# An antibody Fv against an AHH domain-containing protein

A glutamate in a loop between helices marked the site on the target, an AHH domain-containing protein. The starting Fv met it with both VH and VL.

Target sequence: MQAHHVIPVDIWKKHDSFFNSIGMGGSRDSIGNGIHIPGSQAAYKEGLGKGMAVFHSSKHDNYSNIVSDEISLIKDRFNAKELTAKEARIEVKKLQMDLKRRLWSGDVPKTKCGRIY

Starting Fv: VH: EVQLLESGGGLVQPGGSLRLSCAASGFTFSEYEMSWVRQAPGKGLEWVSSIRRSGILTYYADSVKGRFTISRDNSKNTLYLQMNSLRAEDTAVYYCARGGSKKSPYVSILAVWGQGTTVTVSS VL: QAVLTQPASLSASPGASASLTCTLRSGISVGERAIYWYQQKPGSPPQYLLRYHSDSDKQQGSGVPSRFSGSKDASANAGILLISGLQSEDEADYYCMIFPNSARVFGGGTKLTVL

The predicted pose of the binder on its target:
Amino acid sequence: MQAHHVIPVDIWKKHDSFFNSIGMGGSRDSIGNGIHIPGSQAAYKEGLGKGMAVFHSSKHDNYSNIVSDEISLIKDRFNAKELTAKEARIEVKKLQMDLKRRLWSGDVPKTKCGRIY
Amino acid sequence: EVQLLESGGGLVQPGGSLRLSCAASGFTFSEYEMSWVRQAPGKGLEWVSSIRRSGILTYYADSVKGRFTISRDNSKNTLYLQMNSLRAEDTAVYYCARGGSKKSPYVSILAVWGQGTTVTVSS
Amino acid sequence: QAVLTQPASLSASPGASASLTCTLRSGISVGERAIYWYQQKPGSPPQYLLRYHSDSDKQQGSGVPSRFSGSKDASANAGILLISGLQSEDEADYYCMIFPNSARVFGGGTKLTVL
């Protein structure tokens, strides 16, 4: 089991000015952006009997693109005055929780062997 | 010409199931968020569910969460709503609506609507 | 307590103006967010009219006449749809909408009658 960023570091950096504008500039490495999942296929196979659905390797462009699209939606809604800064923070936290749930259930882009890609 | 055409409505008993479809044409379906909005007879509009472009991220109103499943098939330009454990209060006209894309500055506006399909839940 | 409250009905004469209100519940400030407006005629789906946040931050729907405009009454915590120069085709149901968090919330709607 390894700690990973639910919103990947490169995606956070891409949207850094948005996170700063809603008061989340220091939140990239917070507990809310972390998840413990298998870091290899071997650790994943050990976890299958324990309800684990995916494992993480170093590269997952399809997952990262989905996360970037969701952050862009929250940003667009904030800029369109659909959300206040406080509500945008709540939406980012809800996204992080939803992504954690999906990573546990396997409802993300993955190979047939369970690797996030 | 942009079009959304709902189908699959009908009469069903409480506890039954129904699957709605929305056929899309005249635009690149895979680039848009899609939503279902319903309207009970003589009542106002109620948002039901939304699905992102990839089909992975889905959102539901509390009133339908756990009973309804939104999905899409981008290769067939079709949006679906699987409705299970139907109740009398689910009786409504169900509209398919096109949300935003990456290219739209107002991603949350529901600017394109279908004509709706009627679901009646009655014993 | 409803998130958005609209009067059930309103009547006005042809050529007059109608002011349709959309009151946000306590704890949600009208000053902090855009209000979206939709028109629905009998037997038809809704049509997007306009979005209003401020006079410098608003957007008219495609093909929507300029006699439809938005405003806000901060003291009443309400969005307002103003329809000037009322015409018989303006007789319809009107809905406001906001996006609190991850949901869309519509008002209950106002039936406008042009007599």
């Amino acid at each position: 089991m390894q700690a990973h960023h639910v919103i990947p570091v490169d995606i956070w950096k891409k949207h850094d000015s948005f996170f700063n504008s809603i008061g989340m500039g220091g939140s990239r490495d917070s507990i809310g952006n972390g998840i413990h999942i298998p870091g290899s296929q071997a650790a994943y196979k050990e976890g299958l009997g324990k309800g684990m659905a995916v494992f993480h390797s170093s590269k997952h462009d399809n997952y990262s693109n989905i996360v970037s699209d969701e952050i862009s939606l929250i940003k667009d809604r904030f800029n369109a005055k659909e959300l206040t800064a406080k509500e945008a923070r709540i939406e980012v936290k809800k996204l992080q929780m939803d992504l954690k749930r999906r990573l546990w259930s396997g409802d993300v882009p993955k190979t047939k062997c369970g690797r996030i890609y | 010409e942009v079009q959304l055409l709902e189908s699959g409505g009908g009469l069903v008993q409480p506890g039954g199931s129904l699957r709605l479809s929305c056929a899309a044409s005249g635009f690149t379906f895979s680039e848009y968020e899609m939503s279902w909005v319903r309207q009970a007879p003589g009542k106002g509009l109620e948002w039901v569910s939304s699905i992102r472009r990839s089909g992975i991220l889905t959102y539901y109103a509390d009133s339908v969460k756990g009973r309804f499943t939104i999905s899409r098939d981008n290769s067939k330009n079709t949006l679906y709503l699987q409705m299970n454990s139907l109740r009398a209060e689910d009786t409504a006209v169900y509209y398919c609506a096109r949300g935003g894309s990456k290219k739209s500055p107002y991603v949350s506006i529901l600017a394109v609507w279908g004509q709706g399909t009627t679901v009646t839940v009655s014993s | 307590q409803a998130v958005l409250t609209q009067p059930a009905s309103l009547s006005a004469s042809p050529g007059a103006s109608a002011s349709l209100t959309c009151t946000l519940r306590s704890g949600i400030s009208v000053g902090e967010r855009a209000i979206y407006w939709y028109q629905q005629k009998p037997g038809s789906p809704p049509q997007y009219l306009l979005r209003y946040h401020s006079d410098s931050d608003k957007q008219q729907g495609s093909g929507v006449p300029s006699r439809f405009s938005g405003s806000k009454d901060a003291s009443a915590n309400a969005g307002i749809l103003l329809i000037s120069g009322l015409q018989s085709e303006d007789e319809a149901d009107y809905y406001c909408m906001i996006f609190p968090n991850s949901a869309r919330v519509f008002g209950g709607g106002t039936k406008l009658t042009v007599l």

All structures and effects here came from computational prediction, not measurement. Numbering runs sequentially along each chain, and residues without a VH or VL label belong to the target. Each variant was compared with the parent sequence, the best design up to that point.

## The VL loops facing Glu87 and Glu91

The first variant had asparagine in place of VH Tyr59, which had no steady contact, and tyrosine in place of VL Arg33, which formed a salt bridge with target Glu87. Put simply, the pair was predicted to make the binder stick far less tightly. The complex could not be modelled with confidence, so the lost charge pair was only a possible cause.

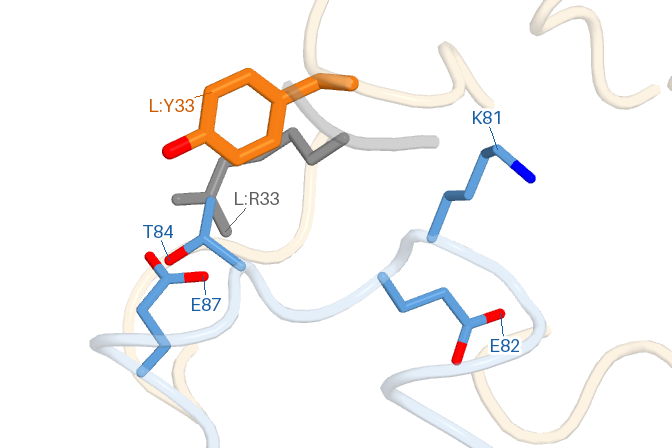
Tyrosine (orange) in place of VL Arg33 (gray), with target Lys81, Glu82, Thr84 and Glu87 in blue. Throughout, dashed lines are the polar contacts of just the one model drawn; only those that persist from model to model count as bonds in the text.

Next came glutamate in place of VL Arg33, the partner of Glu87, and aspartate in place of VL Ser102, whose backbone hydrogen-bonded to Glu91. In this variant, the predicted interaction was greatly weakened. No reliable pose emerged, but acids facing target glutamates would plausibly be repelled.

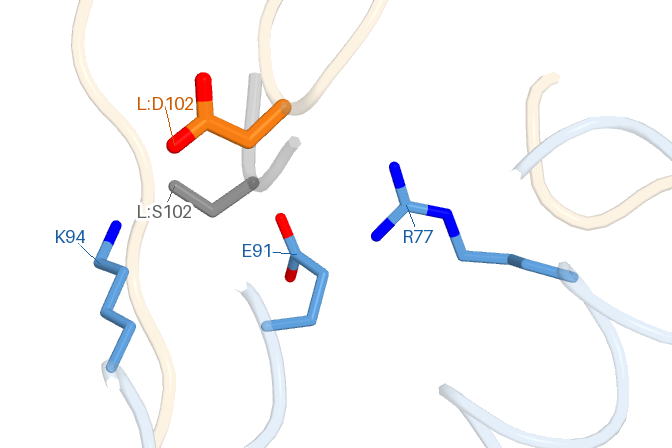
Aspartate in place of VL Ser102, with target Arg77, Glu91 and Lys94.

Valine in place of VL Phe99, which rested against Arg77 and Glu82, was paired with glycine in place of VL Ser102, beside Glu91. Our model suggested that recognition was essentially unaffected. Valine still touched Glu82, and glycine kept the backbone bond to Glu91, which needed no side chain. The parent sequence stayed unchanged.

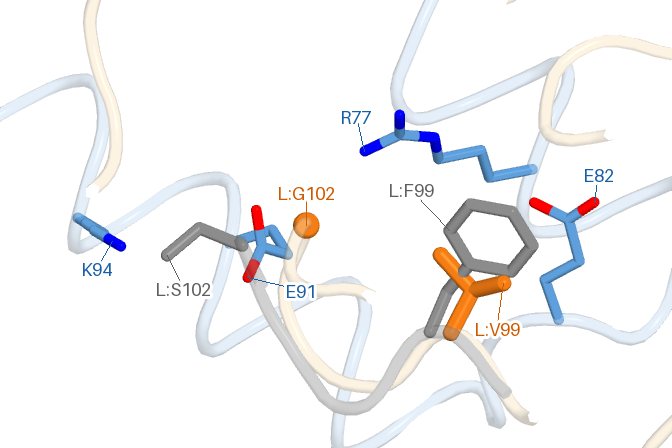
Valine and glycine in place of VL Phe99 and VL Ser102, with target Arg77, Glu82, Glu91 and Lys94.

## The VH loops and the Asp69 helix

Isoleucine went in place of VH Arg53, which formed a salt bridge from CDR-H2 to Asp69. The binder was predicted to stick much as before, and the substitution was not kept. Isoleucine leaned on Leu73, perhaps offsetting the loss of both the bridge and the backbone bond from VH Ile56 to target Arg102.

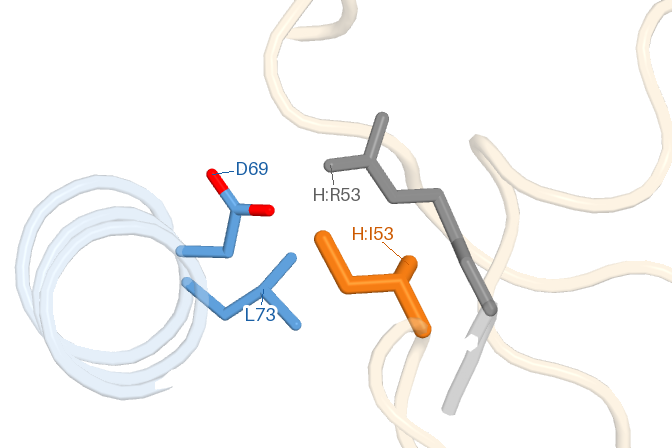
Isoleucine in place of VH Arg53, with target Asp69 and Leu73.

In CDR-H3, lysine went in place of VH Pro105, which made no lasting contact. In this variant, the computed interaction was strengthened, and it became the parent sequence. Lysine found no steady partner either, so contacts did not explain the gain. A freer loop or attraction to the site's acids might have contributed.

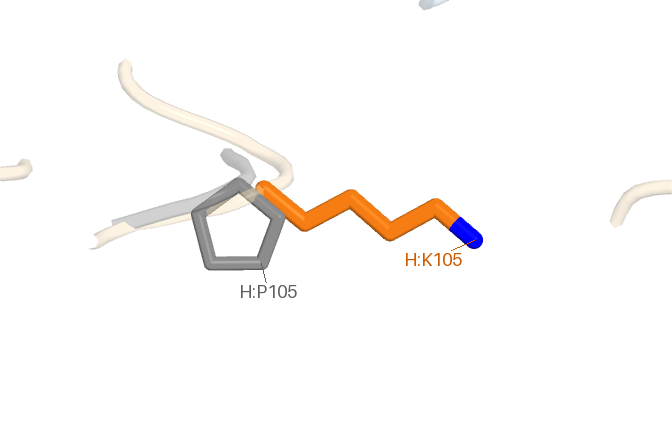
Lysine in place of VH Pro105, with no target residue near enough to draw.

Leucine in place of VH Arg53, the partner of Asp69, came with alanine in place of VH Ile56, which lay against target Arg102 and bonded to it through the backbone. Our model suggested that the pair hindered recognition. Neither new residue held a contact, and packing was lost at Glu70, Ala80 and Arg102. Since VH Arg53 had been replaceable earlier, trimming VH Ile56 was the likelier cause, though it was not tested alone.

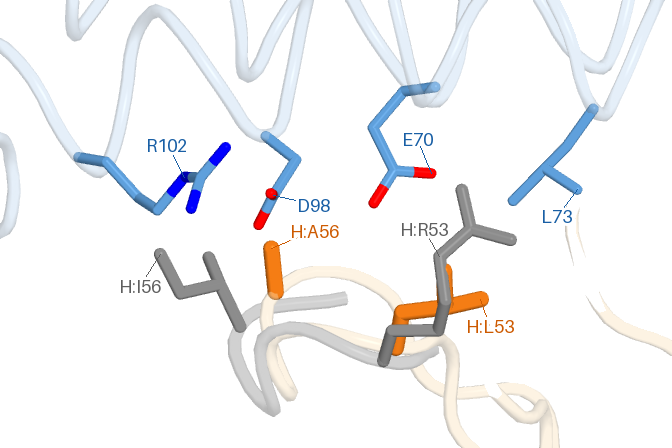
Alanine and leucine in place of VH Ile56 and VH Arg53, with the old binder overlaid on the new pose near target Glu70, Leu73, Asp98 and Arg102.

## The Lys81 and Glu82 loop

Asparagine went in place of VH Ser108, which hydrogen-bonded to Glu82, and glutamine in place of VL His53, which touched Lys81. Put simply, the binder was expected to stick far less tightly. Both contacts survived, asparagine pressed against Arg77 and Glu82, and VL Arg51 gained a salt bridge to Glu82. However, neighbouring binder residues lost packing on Ala80, Lys81 and Glu82, hinting at a disturbed fit around the loop.

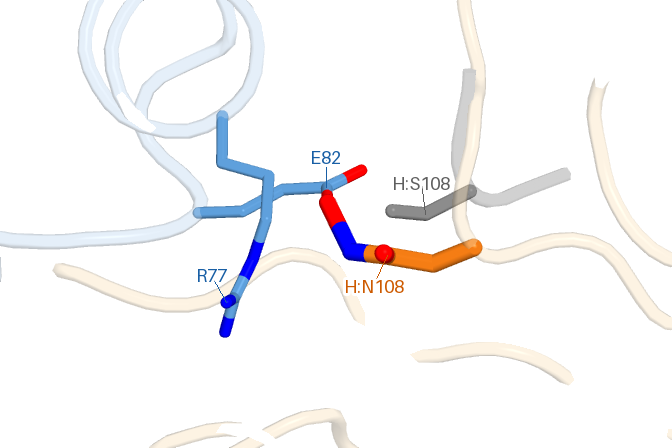
Asparagine in place of VH Ser108, with target Arg77 and Glu82.

Tyrosine was then tried alone in place of VL His53, the CDR-L2 residue against Lys81. The modelled interaction was preserved, and the parent sequence was retained. The new ring also lay on Lys81, while added contacts, including a salt bridge from VL Asp57 to that lysine, brought no clear benefit.

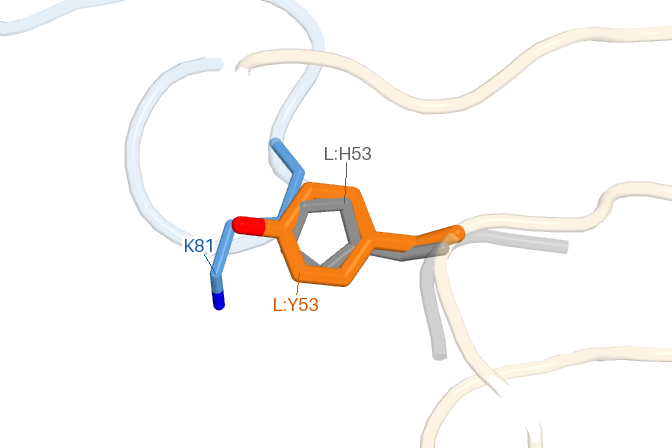
Tyrosine in place of VL His53, with target Lys81.

## The Glu70 patch and the loop's edges

One variant had tyrosine in place of VH Arg52, which paired with Glu70, touched Leu73 and bonded to the Asp69 backbone. It also had histidine in place of VH Leu57, which contacted Glu70 and Arg102. Our model suggested poorer recognition. Tyrosine reached Leu73 and Arg77, and histidine hydrogen-bonded to Glu70, but the Glu70 salt bridge was gone, as was that from VH Arg53 to Asp69. Neutral bonds may have been a poor exchange on this acidic helix.

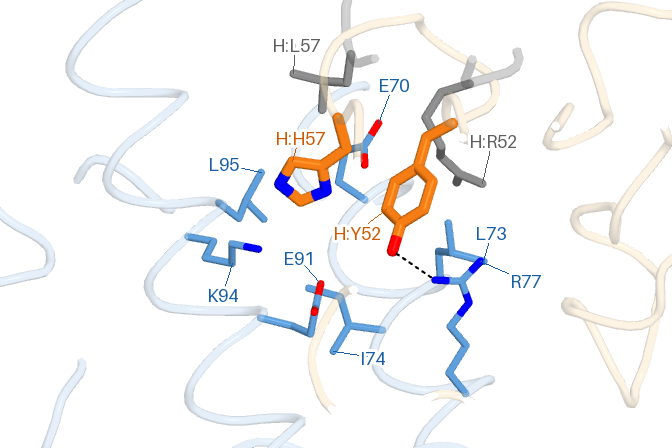
Tyrosine and histidine in place of VH Arg52 and VH Leu57, with target residues including Glu70, Leu73 and Arg77.

Serine in place of VL Arg33, the partner of Glu87, accompanied phenylalanine in place of VL Tyr36, which touched and hydrogen-bonded to Glu82. The binder was predicted to hold on far less tightly. Serine made no steady contact, phenylalanine only grazed Glu82, and VL Ala34 lost its backbone bond with Lys81. Removing a charge and a hydroxyl together probably loosened the hold on the loop.

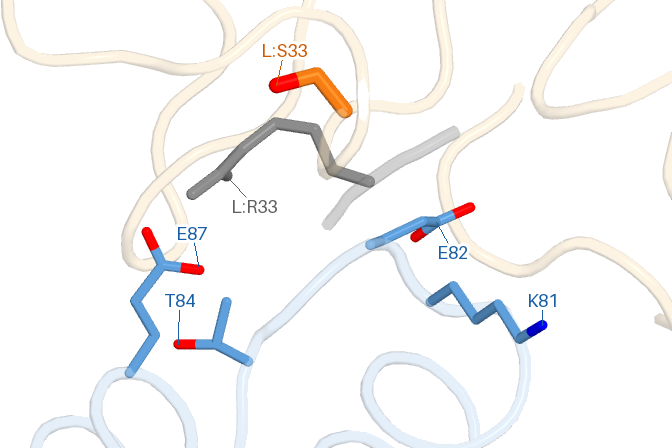
Serine in place of VL Arg33, with target Lys81, Glu82, Thr84 and Glu87.

Methionine in place of VH Leu57, which lay against Glu70 and Arg102, was combined with tyrosine in place of VL His53, beside Lys81. In this variant, the predicted interaction was strengthened, and both substitutions entered the parent sequence. Methionine kept leucine's contacts and also reached Ile66, while VL Asp57 again paired with Lys81. Because the tyrosine alone had been neutral, the longer, flexible methionine probably supplied the gain.

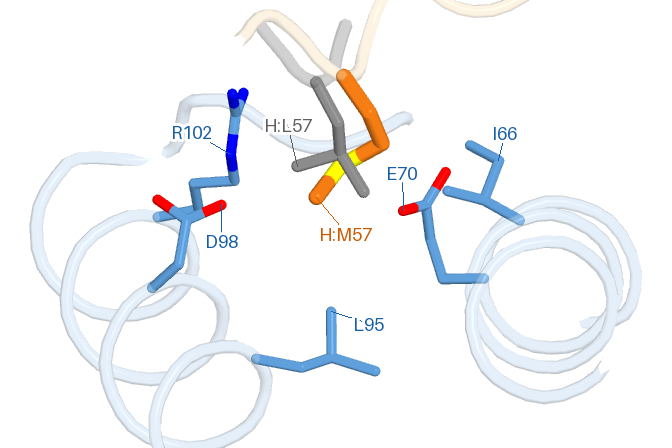
Methionine in place of VH Leu57, with target Ile66, Glu70, Leu95, Asp98 and Arg102.

Asparagine then went in place of VL Tyr53, which rested on Lys81. Our model suggested little effect on recognition, and tyrosine stayed. Asparagine still touched Lys81, and the VL Asp57 salt bridge disappeared, implying that it contributed little.

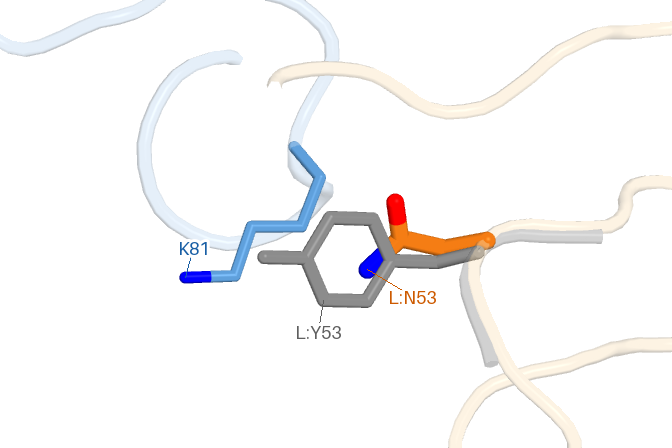
Asparagine in place of VL Tyr53, with target Lys81.

## The CDR3 loops and their VL neighbours

Alanine went in place of VH Val107, which contacted Leu73 and Asp76, and glycine in place of VL Asn101, which only brushed Glu87, Ile90, Glu91 and Lys94. Put simply, the pair was predicted to make the binder stick more tightly, and both were carried forward. Alanine scarcely reached Leu73, but the backbones of VL Gly101 and VL Phe99 now bonded to Arg77, and VL Ser102 bonded to Lys94. Smaller side chains may have let CDR-L3 settle closer, though neither substitution was tested alone.

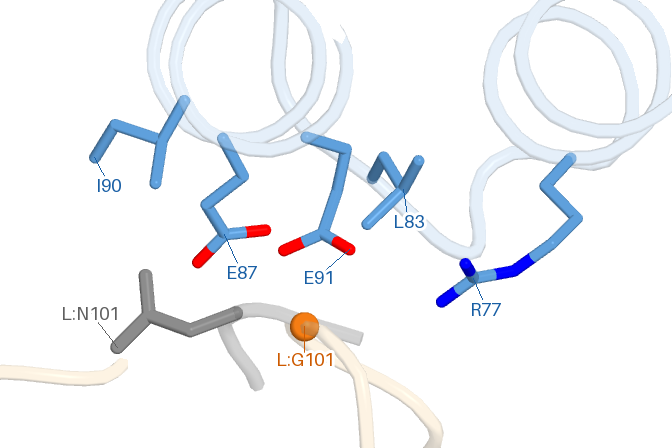
Glycine in place of VL Asn101, with target Arg77, Leu83, Glu87, Ile90 and Glu91.

Arginine in place of VH Lys102, which paired with Asp69, came with proline in place of VL Ser102, which hydrogen-bonded to Glu91 and Lys94. The computed interaction was preserved, and neither was adopted. Arginine kept the salt bridge while proline made only glancing contact, suggesting that the serine's bonds were dispensable.

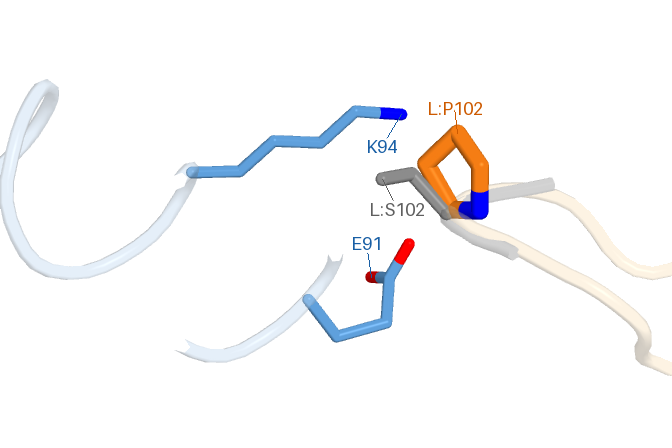
Proline in place of VL Ser102, with target Glu91 and Lys94.

Threonine went in place of VL Arg33, which engaged Glu87 and the Glu82 backbone, and leucine in place of VL Phe99, which lay against Arg77 and bonded to it. Our model suggested that this severely hindered recognition. Threonine had no stable partner, leucine kept only the backbone bond, and the pose shifted, drawing VH Met57 off Ile66 and Arg102. Since valine had earlier been tolerated in place of VL Phe99, losing the arginine was the likelier cause.

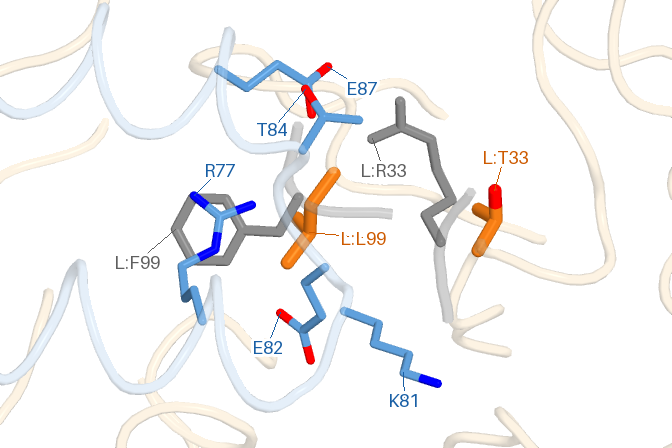
Leucine and threonine in place of VL Phe99 and VL Arg33, with target Arg77, Lys81, Glu82, Thr84 and Glu87.

Asparagine in place of VL Ser29, which had no steady contact, was tried with histidine in place of VL Tyr53, on Lys81. The binder was expected to stick about as before, and neither was kept. Asparagine found no partner and histidine still touched Lys81, consistent with tolerant positions.

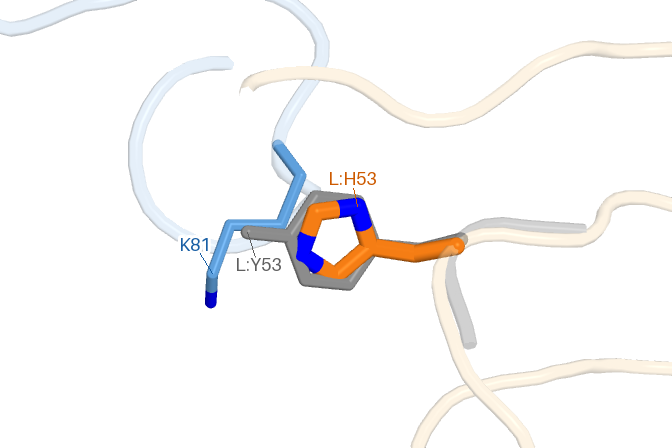
Histidine in place of VL Tyr53, with target Lys81.

## The whole interface

The best design carried VH Met57, VH Lys105, VH Ala107, VL Tyr53 and VL Gly101. Its predicted binding was far better than that of the starting Fv, and its interface was modelled with confidence.

Final Fv: VH: EVQLLESGGGLVQPGGSLRLSCAASGFTFSEYEMSWVRQAPGKGLEWVSSIRRSGIMTYYADSVKGRFTISRDNSKNTLYLQMNSLRAEDTAVYYCARGGSKKSKYASILAVWGQGTTVTVSS VL: QAVLTQPASLSASPGASASLTCTLRSGISVGERAIYWYQQKPGSPPQYLLRYYSDSDKQQGSGVPSRFSGSKDASANAGILLISGLQSEDEADYYCMIFPGSARVFGGGTKLTVL

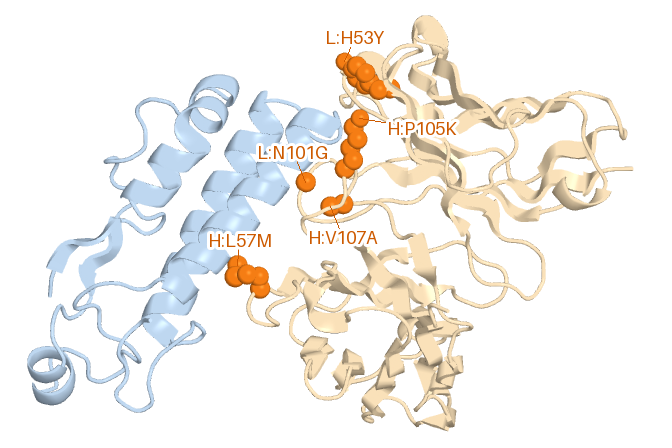
The final complex, with the target pale blue, the binder pale orange and side chains that differ from the start as orange spheres.

The predictions favored positive charges facing the target's acids: VL Arg33 at Glu87, VH Arg52 at Glu70, and lysine or arginine at VH position 102 for Asp69. Around the loop, they favored keeping the hydroxyls of VL Tyr36 and VH Ser108 on Glu82 and the VL Ala34 backbone on Lys81. They also favored a long hydrophobic side chain at VH position 57, lysine at VH position 105, and small residues together at VH position 107 and VL position 101, with the CDR-L3 backbone bonding to Arg77. VL position 53 accepted histidine, tyrosine or asparagine.

The predictions argued most consistently against replacing VL Arg33, although it was never changed alone. Also disfavored, each within a pair of substitutions, were an acid facing Glu91, a larger residue in place of VH Ser108 and a smaller one in place of VH Ile56.